# Mutating a nanobody against Nocardiopsis RsbW

Target, the serine/threonine-protein kinase RsbW from Nocardiopsis: MDDGISFALPTEPGSLPVMRRILGRALGERGITGDRAFRLLTAATEACTNAVEHGARGAYRVEVRFGAADCRIAVAHRGPGFAVPAPRMPGPDAESGRGLPMMRRLVDEVDFDCPPPGRTGRTLVRLRERLPEREPCP

Starting nanobody (VHH), numbered sequentially along the chain: EVQLVESGGGVVQPGGSLRLSCAASGFTLGDYVMYWYRQAAGIERELIATILSDGYPVYVDSVKGRFTISRDNSENTMYLQMNSLRAEDTGLYYCARLDDGVDGQPYWGQGTLVTVSS

Backbone model:
């Protein structure tokens, strides 16, 4: 049985609370609660907000997968490309978007793949959070 | 071939009720996350409800408490029970299933029209 969920939502602000409910339930069913759930939900919300604010009209897709030692979330949408800031690269416009720098503070790994500037195409954000190993049953 | 067929739309007065159906063919409906969307004239489609593969429903705030999504896996059909209808609920209602993959596109039905007017 696949351990995860995949769903799509329209690129509109009203979809964000629905996304958070679906994702929050999926995390909770796997025992991911408290600060870790908050950080994952916040990072996923930022990725989905980028799709709503900057993506082409349509939908964005959220995929959640749970491995033995991690949780992976992918957010995909179509939209115009933009320059991807280098990781850890300070700049005077670091506050102009919420995207990548915020997500990198919230989860263990962030990968970002988008079209070149001035072109429309697929944007993909992948988030990964390591989980404590499950304790063996006695 | 994946097909979705909506039915059950019509004209009702404010406060009335309708039940929409979405008959699926070409796939097992209960294996997928399924969606209801609506589209008012001149506006983009908006998500209103979803049902996860295990049957868990999620609603947008504007319909929560008034609409109920459900399904009957033996009939391969999804439903939307709409109560306490309001003028702003007027629109074309679509059911949808997503293609597999990260950036897949939805399969849409043709829609069924709901008109709420006094």
């Amino acid at each position: 049985m696949d351990d995860g969920i995949s769903f799509a939502l329209p690129t509109e602000p009203g979809s964000l609370p629905v996304m958070r409910r679906i994702l929050g339930r999926a995390l909770g069913e796997r025992g991911i609660t408290g600060d870790r759930a908050f950080r994952l939900l916040t990072a996923a919300t930022e990725a989905c907000t980028n799709a709503v604010e900057h993506g082409a009209r349509g939908a964005y897709r959220v995929e959640v997968r749970f491995g033995a030692a991690d949780c992976r979330i992918a957010v995909a949408h179509r939209g115009p490309g933009f320059a991807v800031p280098a990781p850890r690269m300070p700049g005077p416009d670091a506050e102009s978007g919420r995207g990548l720098p915020m997500m990198r503070r919230l989860v263990d790994e962030v990968d970002f793949d988008c079209p070149p500037p001035g072109r429309t195409g697929r944007t993909l954000v992948r988030l990964r959070e390591r989980l404590p190993e499950r304790e063996p049953c006695p | 071939e994946v097909q979705l067929v909506e039915s059950g739309g019509g004209v009702v007065q404010p406060g009335g009720s309708l039940r929409l159906s979405c008959a699926a063919s070409g796939f097992t409906l209960g294996d997928y996350v399924m969606y209801w969307y609506r589209q008012a004239a001149g506006i983009e489609r908006e998500l209103i409800a979803t049902i996860l593969s295990d049957g868990y429903p999620v609603y947008v705030d504007s319909v929560k408490g008034r609409f109920t999504i459900s399904r009957d896996n033996s009939e391969n059909t999804m439903y939307l029970q709409m109560n306490s209808l309001r003028a702003e609920d007027t629109g074309l209602y679509y059911c949808a299933r997503l293609d597999d993959g990260v950036d897949g596109q939805p399969y849409w039905g043709q829609g069924t029209l709901v008109t709420v007017s006094s």

All structures and binding outcomes here were computed, and none was checked by experiment.

## 1. D54W + V102Q

Compared with the starting parent, D54W + V102Q produced looser predicted binding. In the binder, CDR2's D54 had formed a salt bridge with target R25, near the like-charged E29, while CDR3's V102 had rested against target A76. The candidate gave no reliable pose, so neither mutation could be singled out.

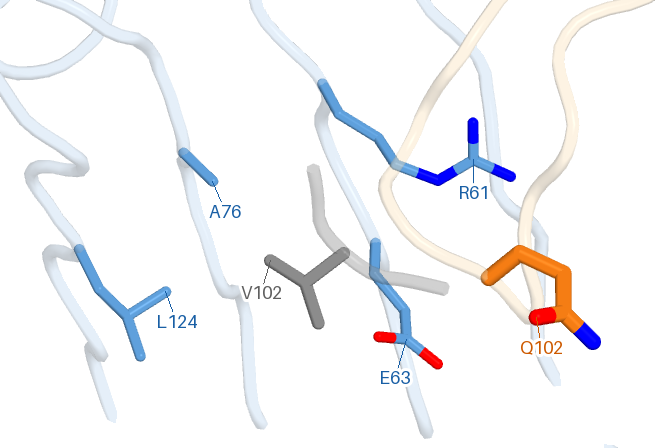
V102Q overlaid on the parent's pose, with the old side chain gray, the new one orange, and target R61, E63, A76 and L124 blue. The close-ups each come from a single predicted structure, whose polar contacts are dashed; some don't hold up in repeat predictions, and the text doesn't count them.

## 2. D103E

With D103E in place, predicted binding stayed level. This CDR3 aspartate had only grazed target R122, whereas the longer glutamate formed salt bridges with target R78 and R122. Exposed ion pairs often barely repay the cost of shedding water, which may explain the tie. The parent was retained.

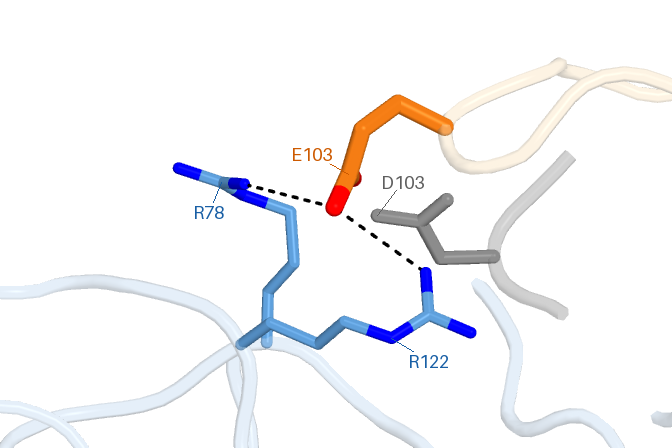
D103E beside target R78 and R122, with the parent overlaid on the new pose.

## 3. L52V + Y59H

L52V + Y59H was predicted to leave binding about unchanged. In CDR2, L52 had touched target I5 and I22, and the shorter valine reached only I22. Binder position 59 kept its hydrogen bond to target R21, plausibly because that bond came from the backbone. Neither mutation was kept.

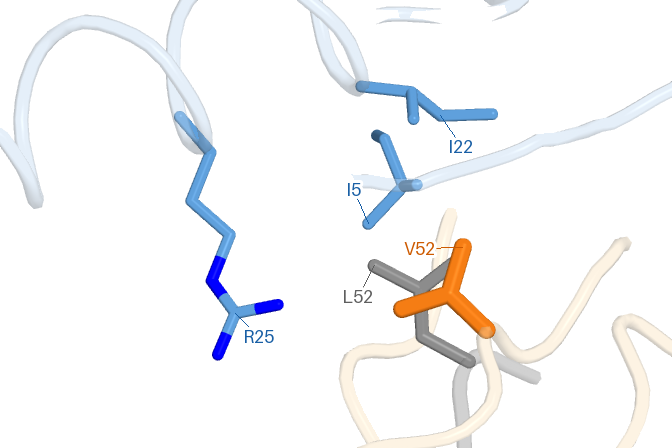
L52V with target I5, I22 and R25.

## 4. L98N

With L98N, the binder ranked above the parent in predicted binding. The CDR3 leucine had simply leaned on target A8. Asparagine hydrogen-bonded to the target backbone at S6 and A8, lay against F7 and also hydrogen-bonded to R61. An amide can both donate and accept hydrogen bonds, which probably suited the free backbone groups of this target strand. This candidate became the parent.

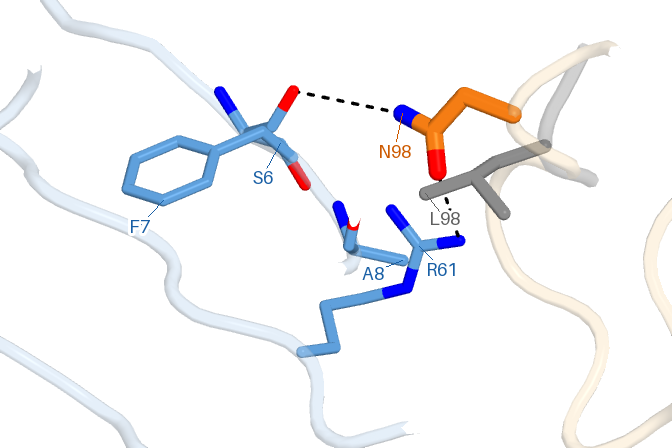
L98N with target S6, F7, A8 and R61.

## 5. Y35F

Against the target, the Y35F candidate was predicted to perform far worse than the parent. Y35 in CDR1 had contacted target A8 and hydrogen-bonded to its backbone, but with phenylalanine the binder could not be placed with confidence. Since only the hydroxyl was removed, that hydrogen bond looked like an anchor of the interface.

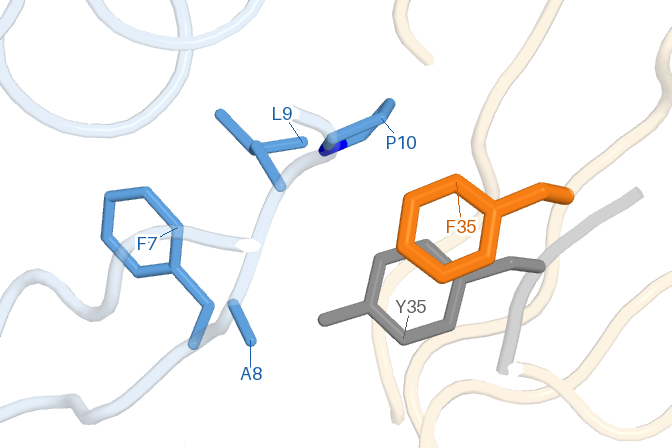
Y35F with target F7, A8, L9 and P10.

## 6. P57T + N98I

P57T + N98I reduced predicted binding relative to the parent. Position 57 in CDR2 made no lasting target contact as either residue. In CDR3, isoleucine lost the asparagine's hydrogen bonds and only skimmed target A8, P10 and A59.

Binder D100 gained a salt bridge with target R61 as binder D99 lost its backbone bond there, and binder D54 no longer sat near target E29. The missing amide was the likeliest cause, though replacing proline could also have loosened CDR2.

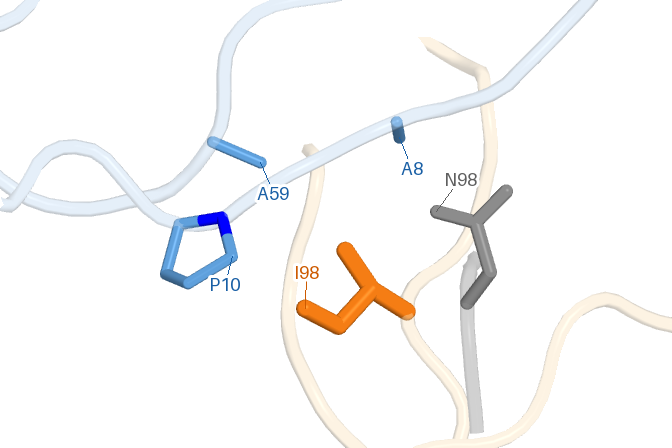
N98I with target A8, P10 and A59, the parent overlaid on the new pose.

## 7. D99T

D99T gave looser modelled binding than the parent. The backbone of this CDR3 residue had hydrogen-bonded to target R61, which threonine hardly reached. Binder N98 gained packing against target A8, but framework L47 lost a backbone bond to target E12. A beta-branched residue may have altered the loop's shape.

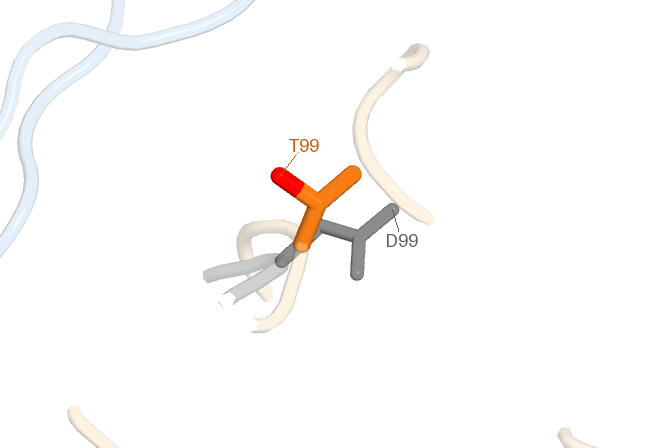
D99T with the parent overlaid on the new pose and no target residue near enough to draw.

## 8. Y56F + N98L

With Y56F + N98L in place, computed binding fell. In CDR2, phenylalanine kept the tyrosine's contact with target R25 and added R21. Restoring leucine in CDR3 traded hydrogen bonds to target S6, A8 and R61 for simple packing against A8. That reversal of candidate 4 probably drove the loss, although Y56F was not tested alone.

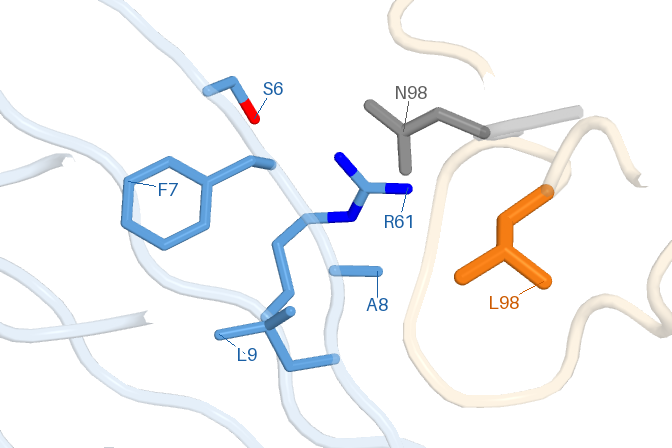
N98L with target S6, F7, A8, L9 and R61.

## 9. Y56Q

Y56Q was predicted to weaken binding sharply. The CDR2 tyrosine had lain against R25 on the target helix, and glutamine left the complex without a dependable pose. A flat ring offers arginine a broad packing surface, which a flexible amide presumably could not replace.

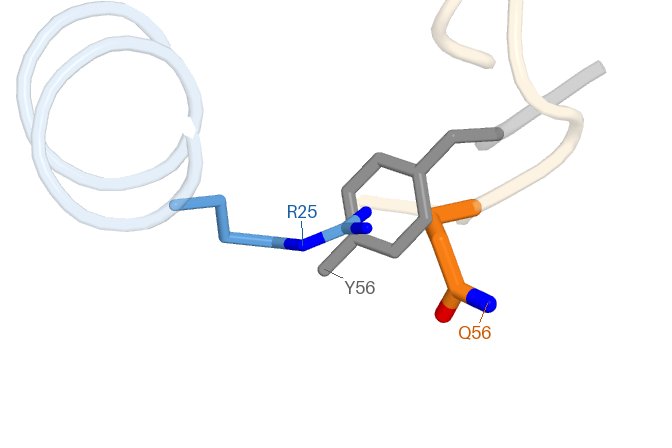
Y56Q with target R25.

## 10. D103Y

With D103Y, the binder ranked below the parent in the predictions. In this parent, D103 of CDR3 formed a salt bridge with target R78. Tyrosine instead spread across target A76, H77, R78 and R122 and hydrogen-bonded to the R122 backbone, while binder L47 lost its backbone bond to target E12. The wider contact apparently did not make up for losing an acid among arginines.

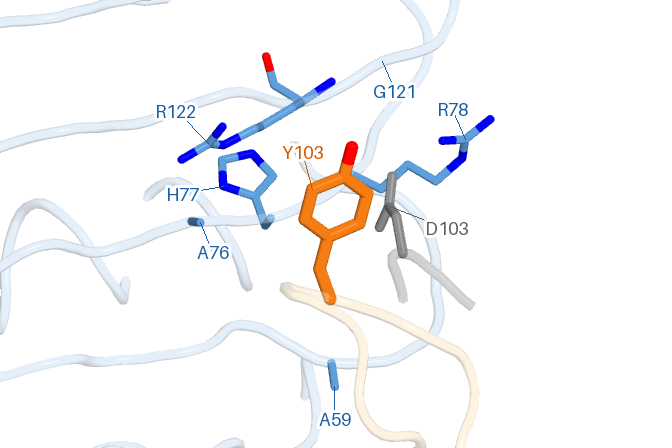
D103Y with target A76, H77, R78 and R122, the parent overlaid on the new pose.

## 11. Y56W

The Y56W candidate performed worse than the parent in modelled binding. Tryptophan extended this CDR2 contact from target R25 to R21 and I22, and binder V102 gained packing against target R61. These added contacts did not explain the decline, though the larger ring may have fitted the helix awkwardly.

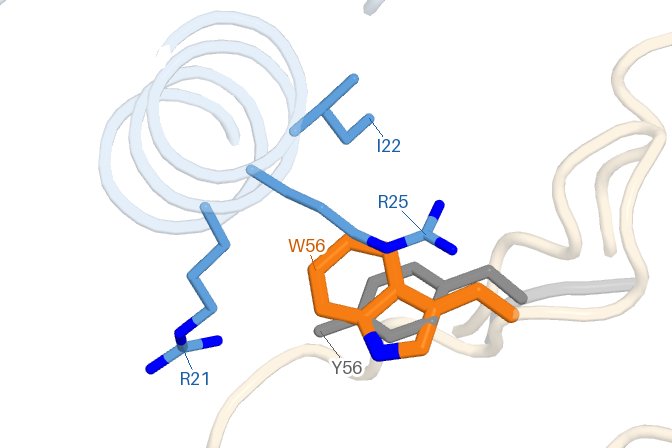
Y56W with target R21, I22 and R25.

## 12. T50I

T50I improved predicted binding relative to the parent. The CDR2 threonine had lightly brushed target V18 and I22, and isoleucine brushed those and L9. Binder V58 gained packing against target I22, while framework Y37 lost its packing against target P10, and framework L47 lost its contacts with target E12 and V18.

The contacts gave no clear explanation, but removing a hydroxyl from beside a hydrophobic patch may have helped. T50I joined L98N in the new parent.

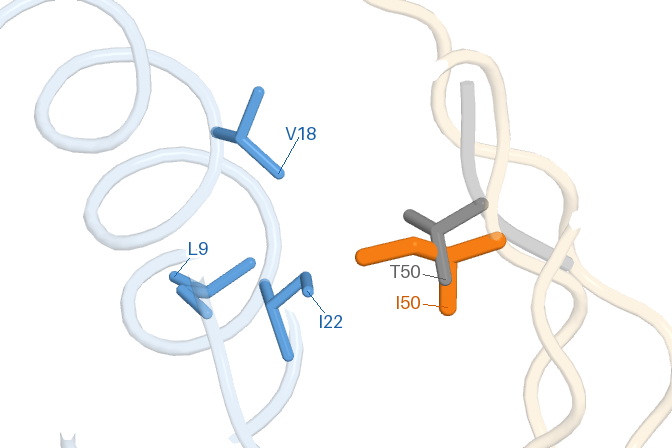
T50I with target L9, V18 and I22.

## 13. L52I

Compared with the new parent, L52I produced looser predicted binding. The CDR2 leucine had spanned I5 on the target strand and I22 on the helix, whereas isoleucine held only I5. Binder L47 and I50 gained packing against target V18 without rescuing the result. Valine had kept I22 in the neutral candidate 3, so reaching I22 may have mattered more than reaching I5.

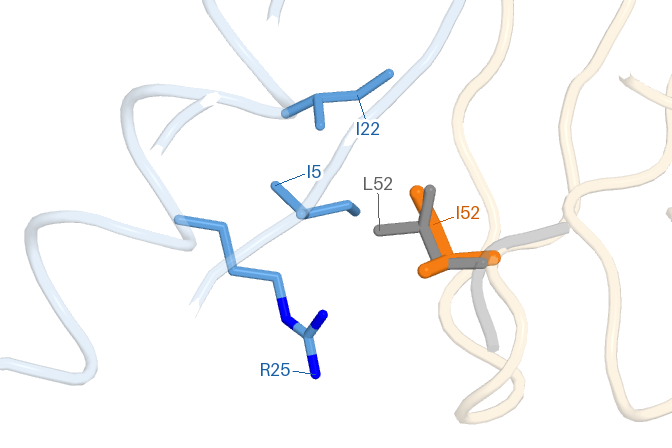
L52I with target I5, I22 and R25.

## 14. G104D

With G104D in place, modelled binding held steady. The CDR3 glycine had made glancing contact with target R61, and aspartate found no consistent partner. The added charge seemed to sit outside the working interface and was not carried forward.

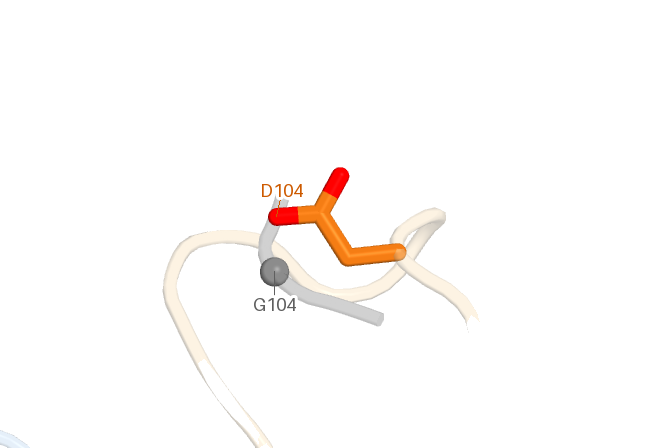
G104D with the parent overlaid on the new pose and no target residue within drawing range.

## 15. Y35R

Y35R was predicted to weaken binding severely. It removed the CDR1 tyrosine that bonded to the backbone of target A8, and no trustworthy pose emerged. Arginine can donate hydrogen bonds too, but its flexibility and positive charge probably suited this arginine-rich site poorly.

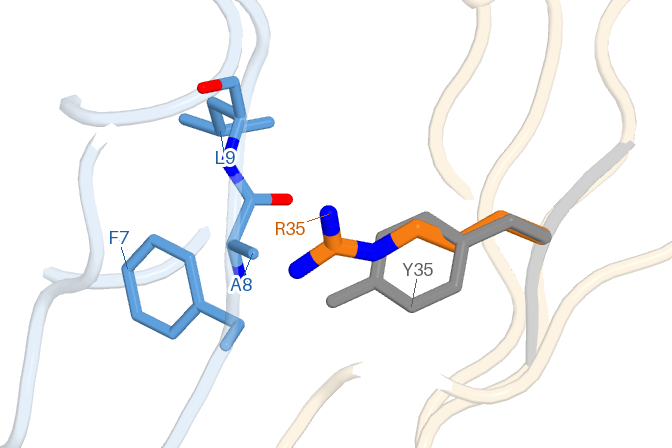
Y35R overlaid on the parent's pose, with target F7, A8 and L9.

## 16. G101S + V102L

With G101S + V102L, the binder ranked alongside the parent in predicted binding. In CDR3, G101 had made backbone hydrogen bonds to target S6 and R61, and serine kept only the latter. Leucine shifted the neighbouring position's packing from target A76 and L124 to R61 and A76. This looked like an even exchange, and the parent stayed.

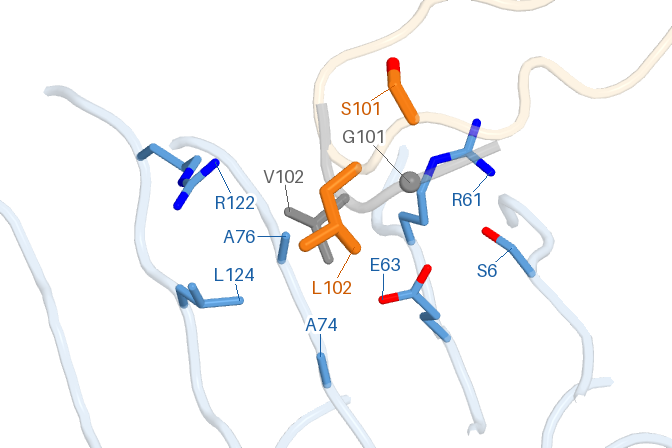
G101S + V102L with target S6, R61, A76 and L124 among the surrounding residues.

## 17. Y56F + D100N

Against the target, the Y56F + D100N candidate was predicted to outperform the parent. As in candidate 8, the CDR2 phenylalanine lay against target R21 as well as R25. In CDR3, D100 had grazed target S6 and R61, and asparagine grazed only R61.

Broader ring packing, this time with binder N98 intact, was a plausible reason, but removing the loop's charge could also have contributed. Neither mutation was isolated, and both passed into the parent.

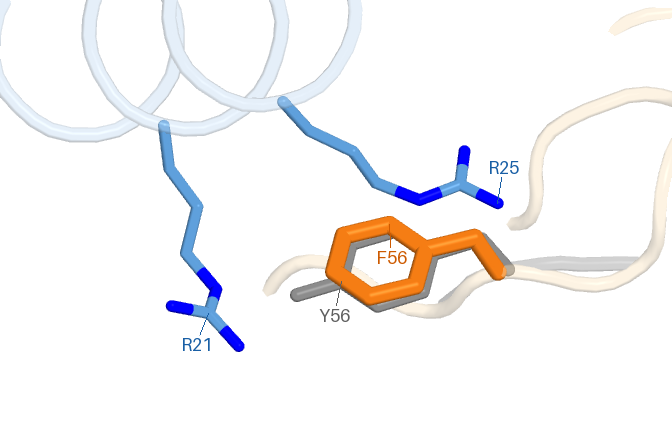
Y56F with target R21 and R25.

## 18. G101S

G101S alone reduced computed binding relative to the parent. Here the CDR3 glycine had scarcely met target R61. Serine made a backbone hydrogen bond to R61, as did binder D99, while binder N98 lost its own. The loop may have rearranged at N98's expense. The same mutation had been tolerated in candidate 16, but alongside V102L and in a different parent.

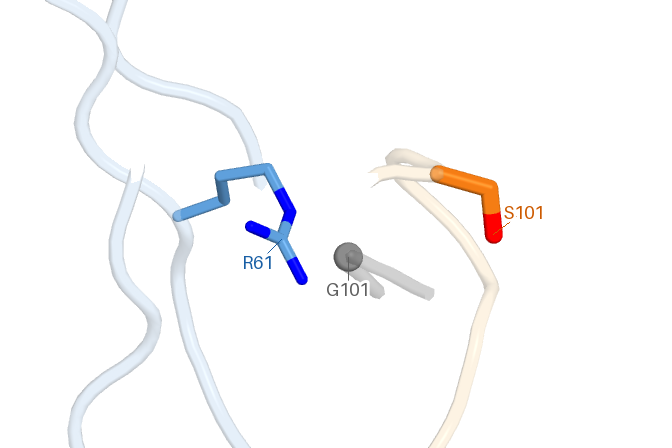
G101S with target R61.

## The best design

Candidate 17, carrying T50I + Y56F + L98N + D100N, was the best overall. Its predicted binding was far better than the starting nanobody's, and its interface was modelled with moderate confidence.

Final sequence: EVQLVESGGGVVQPGGSLRLSCAASGFTLGDYVMYWYRQAAGIERELIAIILSDGFPVYVDSVKGRFTISRDNSENTMYLQMNSLRAEDTGLYYCARNDNGVDGQPYWGQGTLVTVSS

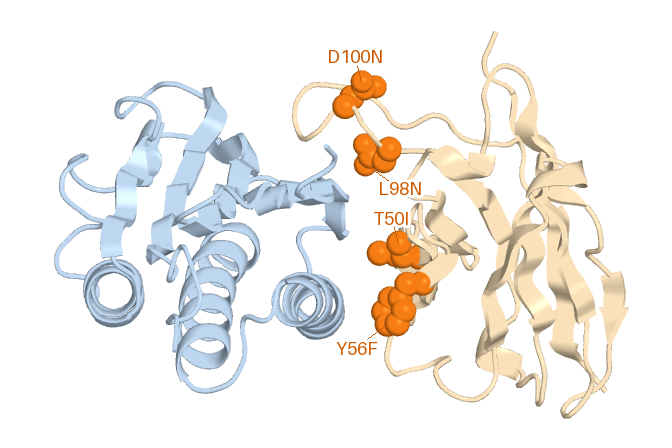
The final complex, with the target pale blue, the binder pale orange and the mutated side chains as orange spheres.

## What this target wanted from a binder

Along the target strand from S6 to A8, the predictions favored hydrogen-bonding side chains: tyrosine at binder position 35 and asparagine at 98. Both replacements of Y35 were very costly, and candidates with leucine or isoleucine at 98 fared worse. In the final model, N98's steady contact was a backbone bond to target R61, so its earlier bonds to the strand may not have been its whole contribution.

Against the target helix, the predictions favored a largely hydrophobic CDR2, with isoleucine at 50, leucine at 52 reaching target I22, and a phenylalanine or tyrosine ring at 56 against target R25. Isoleucine at 52 and glutamine or tryptophan at 56 were choices to avoid. Binder V58, L47 and V102 supplied further packing, against the target helix, P10 and the A76 region respectively.

Binder acids E44, D54 and D103 paired with target R57, R25 and R78. Only D103 was mutated alone, tolerating glutamate but not tyrosine. The predictions also disfavored D99T and, on its own, G101S, both of which changed CDR3's backbone bonding to target R61. Extra bulk or extra salt bridges did not by themselves improve predicted binding, which seemed to depend more on matching each side chain to the surface it faced.